Shaping a nanobody against a lytic transglycosylase

A phenylalanine on one of the target's helices marks this site, with methionine and tryptophan beside it and several arginines farther out. The target is a lytic transglycosylase domain-containing protein from Pseudomonadota, and the binder is a nanobody. All structures and binding changes here are computed predictions rather than experimental observations.

Target sequence: MDSVRTALGSAIANQAPPVPEFRNTESKLAYLRWLGAMSERLKKKMPELQIRQEFLQAVWYESKRAGLDVTLVMGLIQVESNFRKFAVSSVGARGYMQVMPFWTRVIGDGDPGKLFHMQTNLRFGCVILRHYLDRERGDNFLGLGRYNGSRGRAPYPEAVFAAQRGWRPDDRAVG

Starting nanobody: DVQLVESGGGLVQPGGSLRLSCAASESSIAPYIMAWYRQGPGEQRELVAVITEDGATDYADSVKGRFTISRDNAKNMVYLLMSNLRPEDTAVYYCNRLYGGPWGQGTQVTVSS

A model of the two together, with the target as the first chain:
């Protein structure tokens, strides 16, 4: 758990998502193309442009920070909350990535109310997902199962993989 | 799927102690976050204690400092040690994976006033 606490880092300020820095123009252009493409695909679920763009920026940032494939994280968010910021499950999982409050005490500052803050939720979810993927030595199927408590069973990982295909930059897989 | 049987409940006086056991079968609990829940009369089931695969724990505020969750993966067991029991701890106690699954019968804990 110490490595997970370190990956969580400092508390996120209640401000706009961090502006990413890029090594070269090509990486910046790829990011902007991704933002535009995903914004168009997300429009029906998040119609407010400013909220949608801030969300996508935060997802990209937190995914990259955790070393995650952004399309995997987008697929997981779709399955967990269908992109609803204030989703709460019957067992108390909260927000975009359906993070349980106990995680704030195990690896955070103990304030579960922050799990409805967009970037905080994404930070916890990405850090937890990274932890479980590492525990399964990069096996996405098994790591996703650990994330939702169904390790080794197909329904949840397959749902996430199916959702993931809709968020890939090449839209031929979306069909 | 994992099958869970709770035991160790009973009638106890305030201030007393009980140790609940959760015996798992059909598959190992090792890959799962395990939890104890309780349900008082006319209430919804509430999460009481959690233990991760790696042994990190968390508790509801109402039981923190009085209850201890533990696990023994080799024996496929989860435990809840309850001390300094109070009348409001009276409930049926259930063990499960954190995100749910089939519920067992539970074990009744009654703390006499």
């Amino acid at each position: 758990m110490d490595s997970v606490r370190t990956a969580l880092g400092s508390a996120i300020a209640n401000q706009a998502p961090p502006v990413p820095e890029f090594r070269n123009t090509e990486s910046k252009l790829a990011y902007l193309r991704w933002l535009g493409a995903m914004s168009e695909r997300l429009k029906k679920k998040m119609p407010e442009l400013q909220i949608r763009q801030e969300f996508l920026q935060a997802v990209w940032y937190e995914s990259k920070r955790a070393g995650l494939d952004v399309t995997l994280v987008m697929g997981l968010i779709q399955v967990e909350s269908n992109f609803r910021k204030f989703a709460v499950s019957s067992v108390g999982a909260r927000g975009y990535m359906q993070v349980m409050p106990f995680w704030t005490r195990v690896i955070g500052d103990g304030d579960p109310g922050k799990l409805f803050h967009m970037q905080t939720n994404l930070r916890f979810g990405c850090v937890i997902l990274r932890h479980y993927l590492d525990r399964e030595r990069g096996d996405n199927f098994l790591g996703l199962g650990r994330y939702n408590g169904s390790r080794g069973r197909a329904p949840y990982p397959e749902a996430v993989f199916a959702a993931q295909r809709g968020w890939r930059p090449d839209d031929r897989a979306v069909g | 799927d994992v099958q869970l049987v709770e035991s160790g409940g009973g009638l106890v006086q305030p201030g007393g102690s009980l140790r609940l056991s959760c015996a798992a079968s059909e598959s190992s609990i090792a890959p799962y976050i395990m939890a104890w829940y309780r349900q008082g009369p006319g209430e919804q089931r509430e999460l009481v204690a959690v233990i991760t695969e790696d042994g990190a724990t968390d508790y509801a505020d109402s039981v923190k400092g009085r209850f201890t969750i533990s696990r023994d993966n080799a024996k496929n067991m989860v435990y809840l040690l309850m001390s300094n029991l109070r009348p409001e701890d009276t409930a049926v106690y259930y063990c499960n994976r954190l995100y749910g699954g089939p519920w067992g019968q539970g074990t009744q804990v009654t703390v006499s006033s």

Numbering runs sequentially along each chain, without an antibody numbering scheme, and mutations always belong to the binder. Initially, binder Ile33, Val50, Asp58 and Leu98 surround that phenylalanine, target Phe102. Acidic residues in the second binding loop, CDR2, pair with target arginines.

Is I33V/L98S, in CDR1 and CDR3, harmful or helpful? Very helpful, the prediction says. Both smaller side chains still touch target Phe102, although position 98 leaves Met100. Binder Pro31 and Tyr32 gain hydrogen bonds to target Arg146 and the Arg151 backbone, while two salt bridges disappear. Less bulk may let the loops settle differently, but neither mutation can take sole credit. This becomes the best design so far.

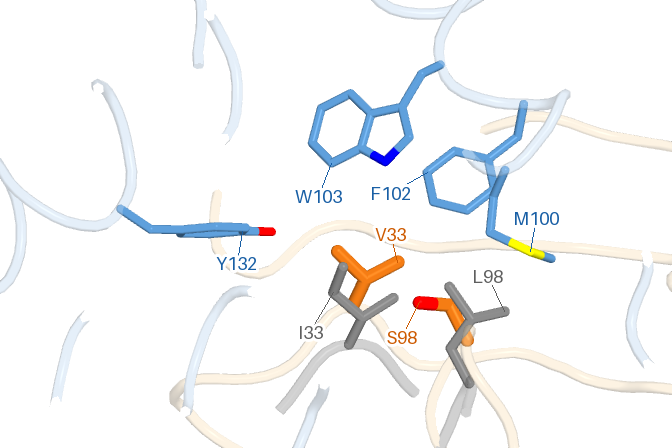
I33V/L98S near target Met100 and Phe102, with old side chains gray, new ones orange and target residues blue. In every panel, a dashed line is a polar contact in that particular model; the description keeps to bonds found in a majority of the models.

Does V33K/E53W loosen the binder's hold? Yes, the predicted hold is much weaker, and no reliable bound arrangement emerges. Val33 lay against target Phe102, and Glu53 in CDR2 against Tyr132. A charge beside the phenyl ring could be costly, as could a bulky tryptophan replacing the acid. Both mutations are dropped.

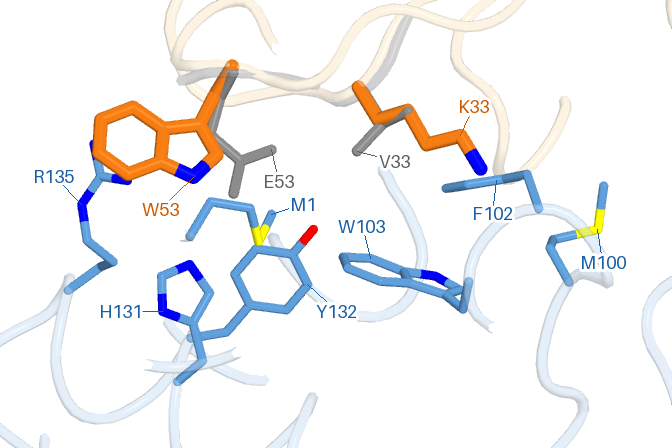
V33K/E53W overlaid on the earlier pose, near target Phe102, Tyr132 and Arg135.

Does S98Y hurt binding? Yes, badly, according to the model, which cannot place the binder with confidence. Ser98 sat against target Phe102. Aromatic rings often pack well together, but this single mutation suggests there is too little room for another here. Serine stays.

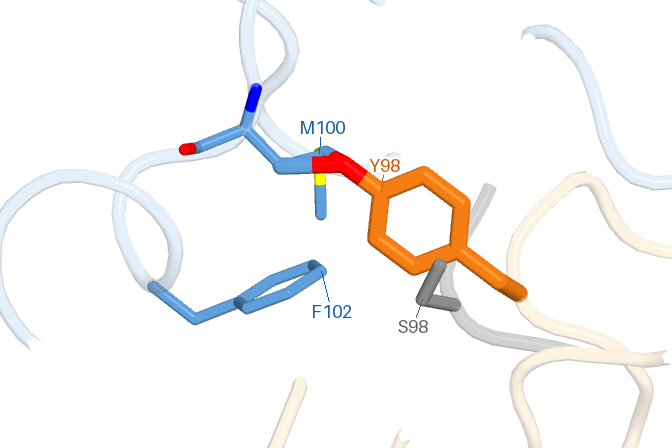
S98Y beside target Met100 and Phe102.

Is V50M/E53G, both in CDR2, a help or a hindrance? A major hindrance in the prediction, with no dependable docking. Methionine may crowd target Phe102, where Val50 fitted, while glycine removes the side chain that met Tyr132 and makes the loop more flexible. Neither is kept.

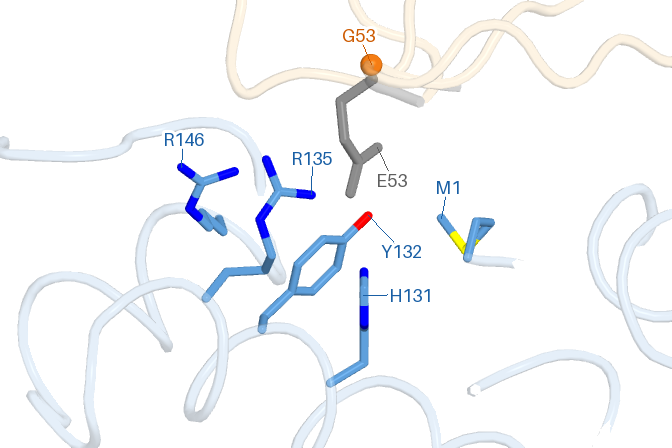
E53G overlaid on the earlier pose, near target His131, Tyr132 and Arg135.

Does T52M/D58E weaken the grip? Yes, the computed grip is far weaker. In CDR2, Thr52 only grazed the target, whereas Met52 reaches its Phe102 and Trp103. Glu58 stays against target Arg105 but loses the salt bridge and Phe102 contact that aspartate had. Binder Asp54 also loses its bridge to Arg135. Added hydrophobic contact seems a poor trade for these charge pairs, and the variant is discarded.

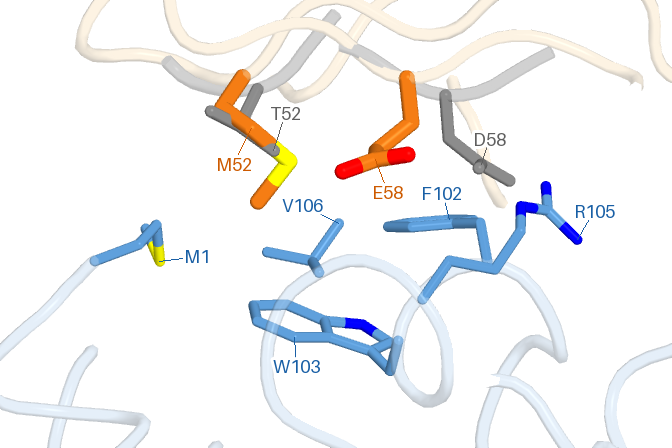
T52M/D58E among target Phe102, Trp103, Arg105 and Val106.

Does R97L/S98M in CDR3 harm binding? Yes, predicted binding falls sharply. Arg97 hydrogen bonded to the backbone of target Gly149, which leucine merely brushes, having no donor in its side chain. Met98 adds contact with target Met100, and binder Asp1 regains a salt bridge to Arg153. These gains apparently cannot offset the lost bond or the extra bulk, so the pair is set aside.

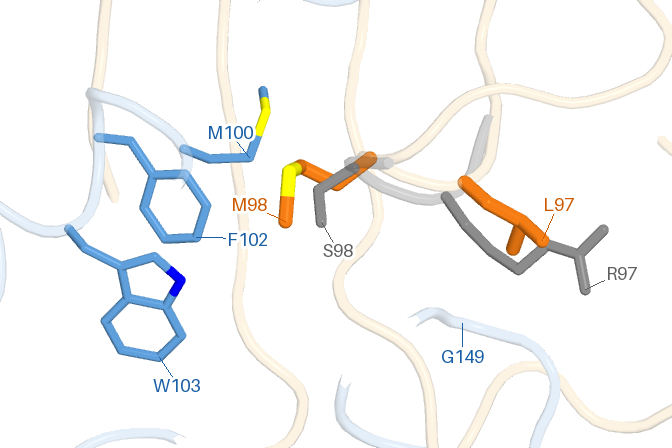
R97L/S98M near target Met100, Phe102 and Gly149.

Is Y32R/D58E harmful or helpful? Very harmful, the model suggests, and it finds no convincing complex. Tyr32 in CDR1 rested on target Gly149 and Arg151, bonding to the latter's backbone. An arginine there could be repelled by Arg151, while lengthening Asp58 may again disturb its pairing with target Arg105. Neither mutation carries forward.

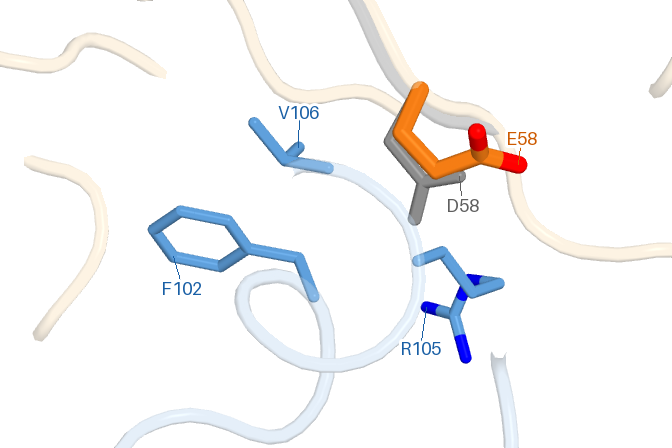
D58E overlaid on the earlier pose, beside target Phe102, Arg105 and Val106.

Does T52F/Y99F reduce the binder's hold? Yes, greatly, in a prediction that leaves its position uncertain. Tyr99 in CDR3 touched target Ala93, Gln98 and Met100 and hydrogen bonded to the Gln98 backbone. Phenylalanine lacks its hydroxyl, but the large ring replacing the lightly engaged Thr52 could equally be responsible. Both are dropped.

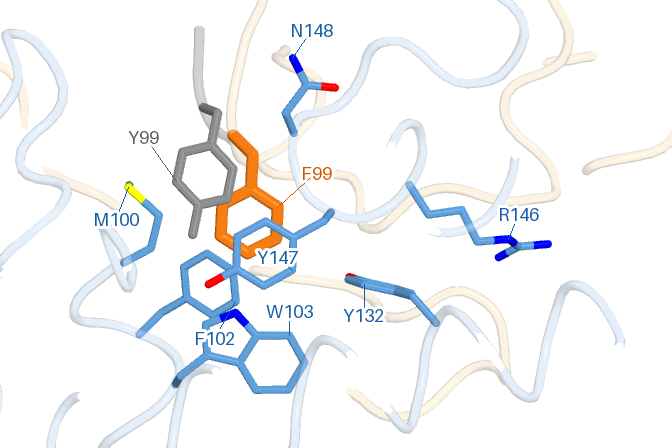
Y99F near target Met100, Tyr147 and Asn148.

Does Y99S hurt binding? No, it is predicted to help. Serine gives up tyrosine's contacts around target Gln98 and Met100, and instead touches Asn148 and hydrogen bonds to its backbone. The ring is evidently dispensable, and a polar group that reaches exposed backbone may be what matters. This is now the best design so far.

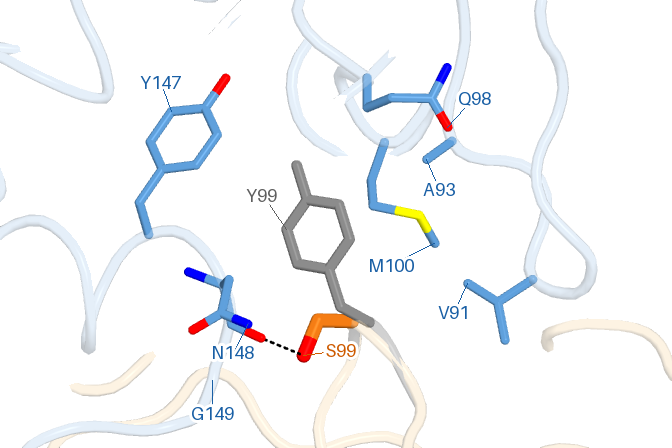
Y99S among target Gln98, Met100 and Asn148.

Is V33I/D58G good or bad for binding? Very bad, by the computation. Ile33 touches target Trp103 as well as Phe102, but Gly58 loses aspartate's packing on Phe102 and Arg105. Despite some gains elsewhere, binder Pro31 and Tyr32 lose contact with target Arg151 and Gly149, respectively, suggesting a less favorable seating. Val33 and Asp58 remain.

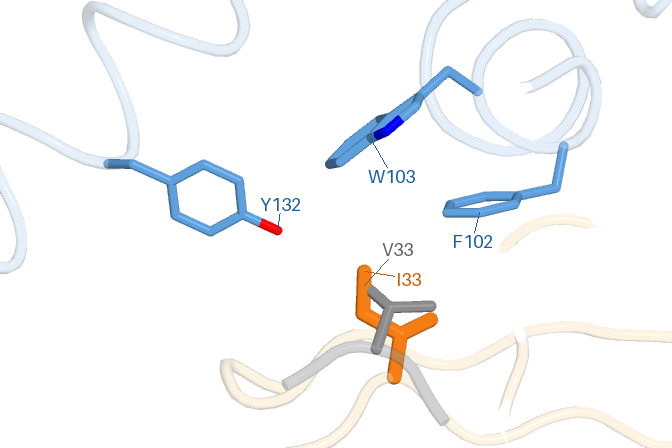
V33I beside target Phe102, Trp103 and Tyr132.

Does V33I/V50M loosen the hold? Yes, the expected hold is far poorer, with no trustworthy bound structure. Both valines touched target Phe102. Their replacements are still hydrophobic but larger, so crowding around the ring is a plausible explanation. The valines stay.

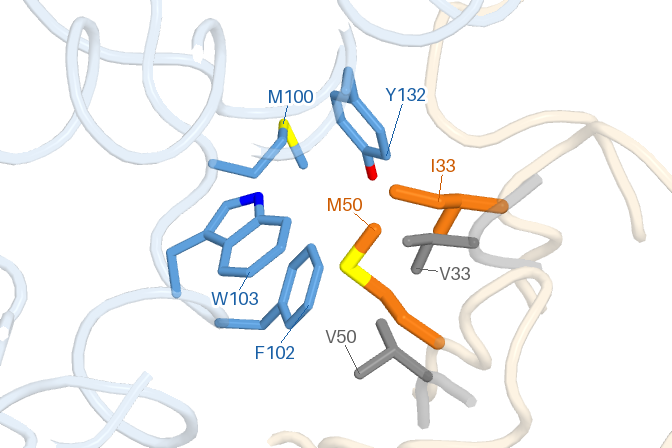
V33I/V50M around target Met100, Phe102 and Trp103.

Does E53M/D58W damage binding? Yes, severely in the model, which settles on no clear placement. In the best design so far, Glu53 hydrogen bonds to target His131 and pairs with Arg135, while Asp58 lies against Phe102 and Arg105. Exchanging both acids for large hydrophobic groups probably suits this positively charged surface poorly. The variant is dropped.

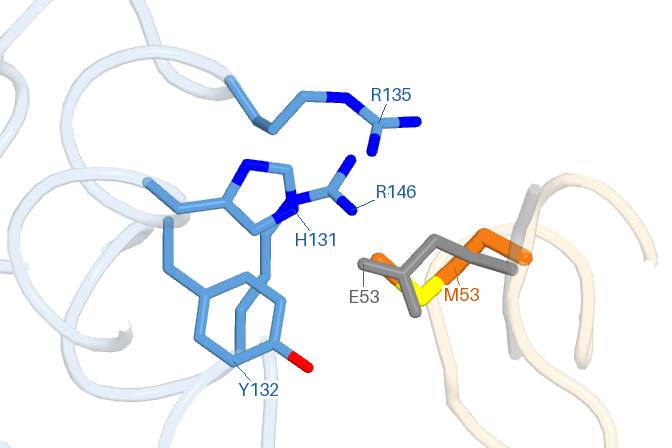
E53M overlaid on the earlier pose, near target His131, Tyr132 and Arg135.

Is D54Y/R97S harmful or helpful? Strongly harmful, as predicted, and the binding geometry becomes uncertain. Tyrosine cannot make the salt bridge from Asp54 in CDR2 to target Arg135, and serine is probably too short to reach the Gly149 backbone as Arg97 did. Either loss could matter, and neither mutation is kept.

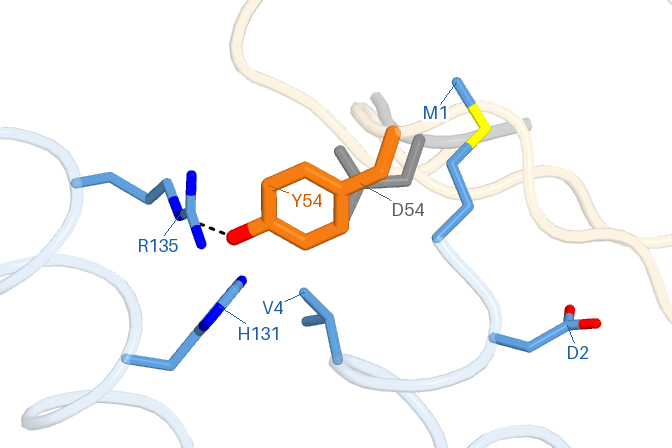
D54Y near target Met1, His131 and Arg135.

Does P31F/S98I weaken the binder's grip? Yes, the modelled grip is much weaker. Phe31 in CDR1 keeps proline's contacts with target Arg146 and Arg151, and Ile98 adds Met100 to its Phe102 contact. However, binder Glu53 loses its bonds to target His131 and Arg135. Extra bulk may shift the binder enough to disrupt CDR2, so both mutations are left behind.

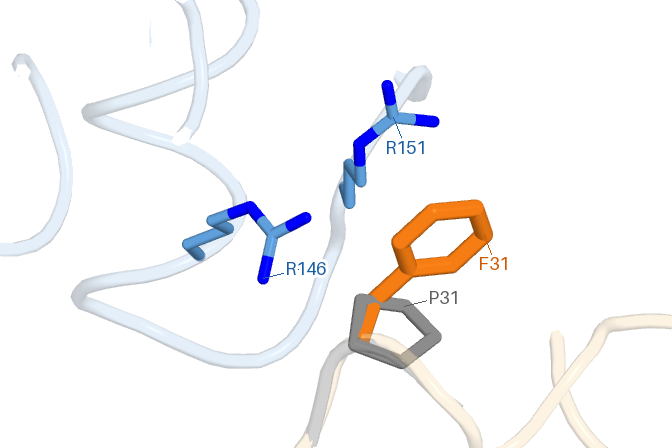
P31F beside target Arg146 and Arg151.

Does S98N/S99K hurt binding? No, predicted binding improves. Asn98 remains a compact polar neighbor of target Phe102. Lys99 trades serine's bond to target Asn148 for one to the Gln98 backbone, and packs against Met100. Lysine's long carbon chain and charged tip plausibly suit both jobs, though its share of the gain is unknown. The pair joins the best design so far.

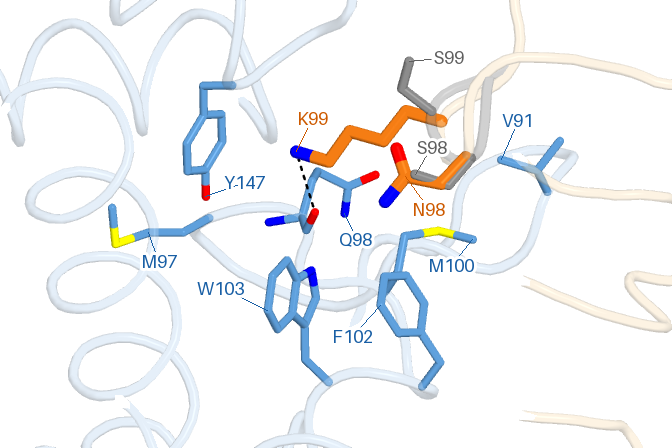
S98N/S99K near target Gln98, Met100 and Phe102.

Is Y32S a help or a hindrance? A hindrance, the computation says. Tyrosine's packing on target Gly149 and Arg151 and its bond to the Arg151 backbone vanish, and serine finds no lasting partner. Binder Lys99 gains a salt bridge to target Glu80, apparently too little compensation. Tyrosine's reach seems useful on this loop, and it stays.

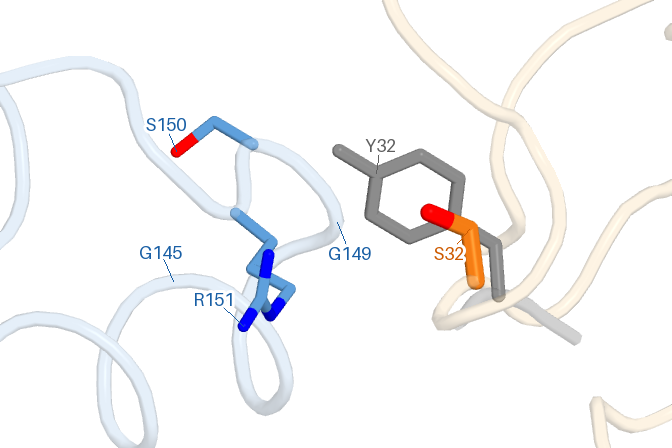
Y32S beside target Gly149, Ser150 and Arg151.

Does V50A/K99R reduce the hold? Yes, the predicted hold is weaker. Ala50 still touches target Phe102. Arg99 keeps the Met100 contact and replaces lysine's bond to Gln98 with a salt bridge to target Glu80, a bond to the Tyr147 backbone and packing on Asn148. These contacts do not explain the decline, though alanine may cover Phe102 less well. The pair is dropped.

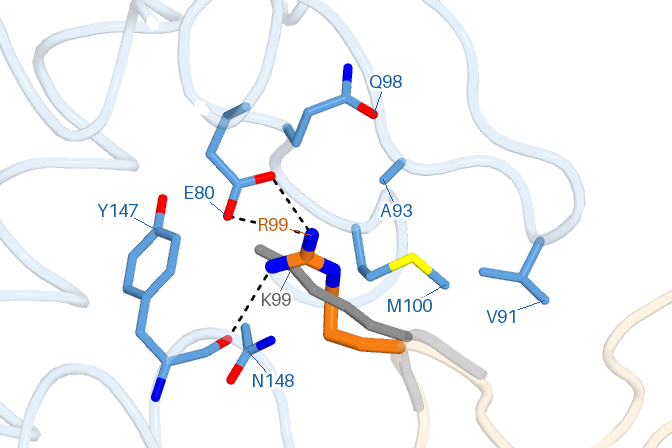
K99R among target Glu80, Met100, Tyr147 and Asn148.

Does A56S in CDR2 hurt binding? No, predicted binding is essentially unchanged. Alanine skims target Val106, and serine skims both Val106 and Met1, while binder Asp54 gains a hydrogen bond to the Met1 backbone. This position seems too peripheral for a hydroxyl to matter much, and alanine is retained.

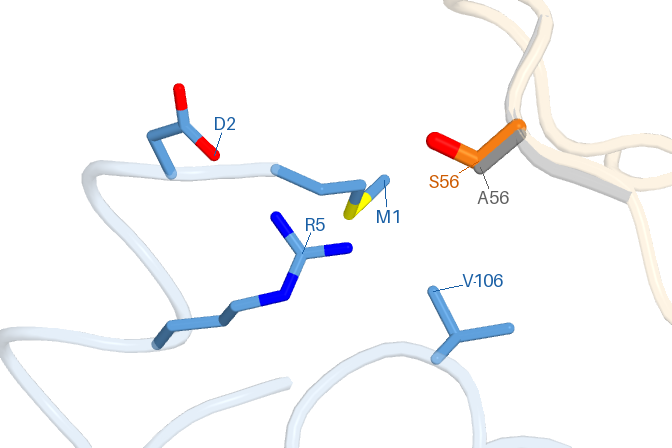
A56S near target Met1 and Val106.

The best design overall carries I33V/L98N/Y99K relative to the start. It is predicted to bind far better, with a confidently modelled interface.

Final nanobody: DVQLVESGGGLVQPGGSLRLSCAASESSIAPYVMAWYRQGPGEQRELVAVITEDGATDYADSVKGRFTISRDNAKNMVYLLMSNLRPEDTAVYYCNRNKGGPWGQGTQVTVSS

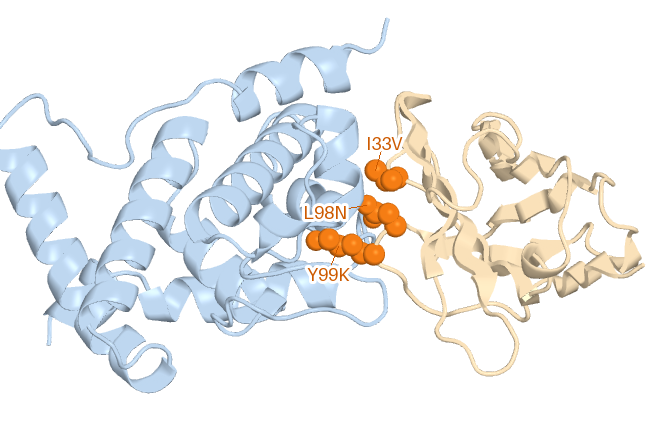
The whole final complex, with the target pale blue, the binder pale orange and side chains that differ from the start as orange spheres.

The predictions favor compact side chains around target Phe102: valines at binder positions 33 and 50, and a small polar residue, asparagine or serine, at 98. At 99 they favor a hydrogen bond to target backbone, from serine to Asn148 or from lysine to Gln98, with lysine also lying against Met100. Binder Tyr32 and Arg97 engage the target's Gly149 to Arg151 loop, and Pro31 meets Arg146. Acids appear suited to the CDR2 side, with Asp58 at target Arg105 and Glu53 at His131 and Tyr132.

The same predictions discourage adding bulk beside Phe102, shortening Tyr32, or giving up Arg97 or the CDR2 acids. Only the warnings against tyrosine at 98 and serine at 32 rest on single mutations, so the others are less certain. Extra hydrophobic contact or a new salt bridge often accompanies weaker predicted binding here, so weigh each new contact against those it displaces.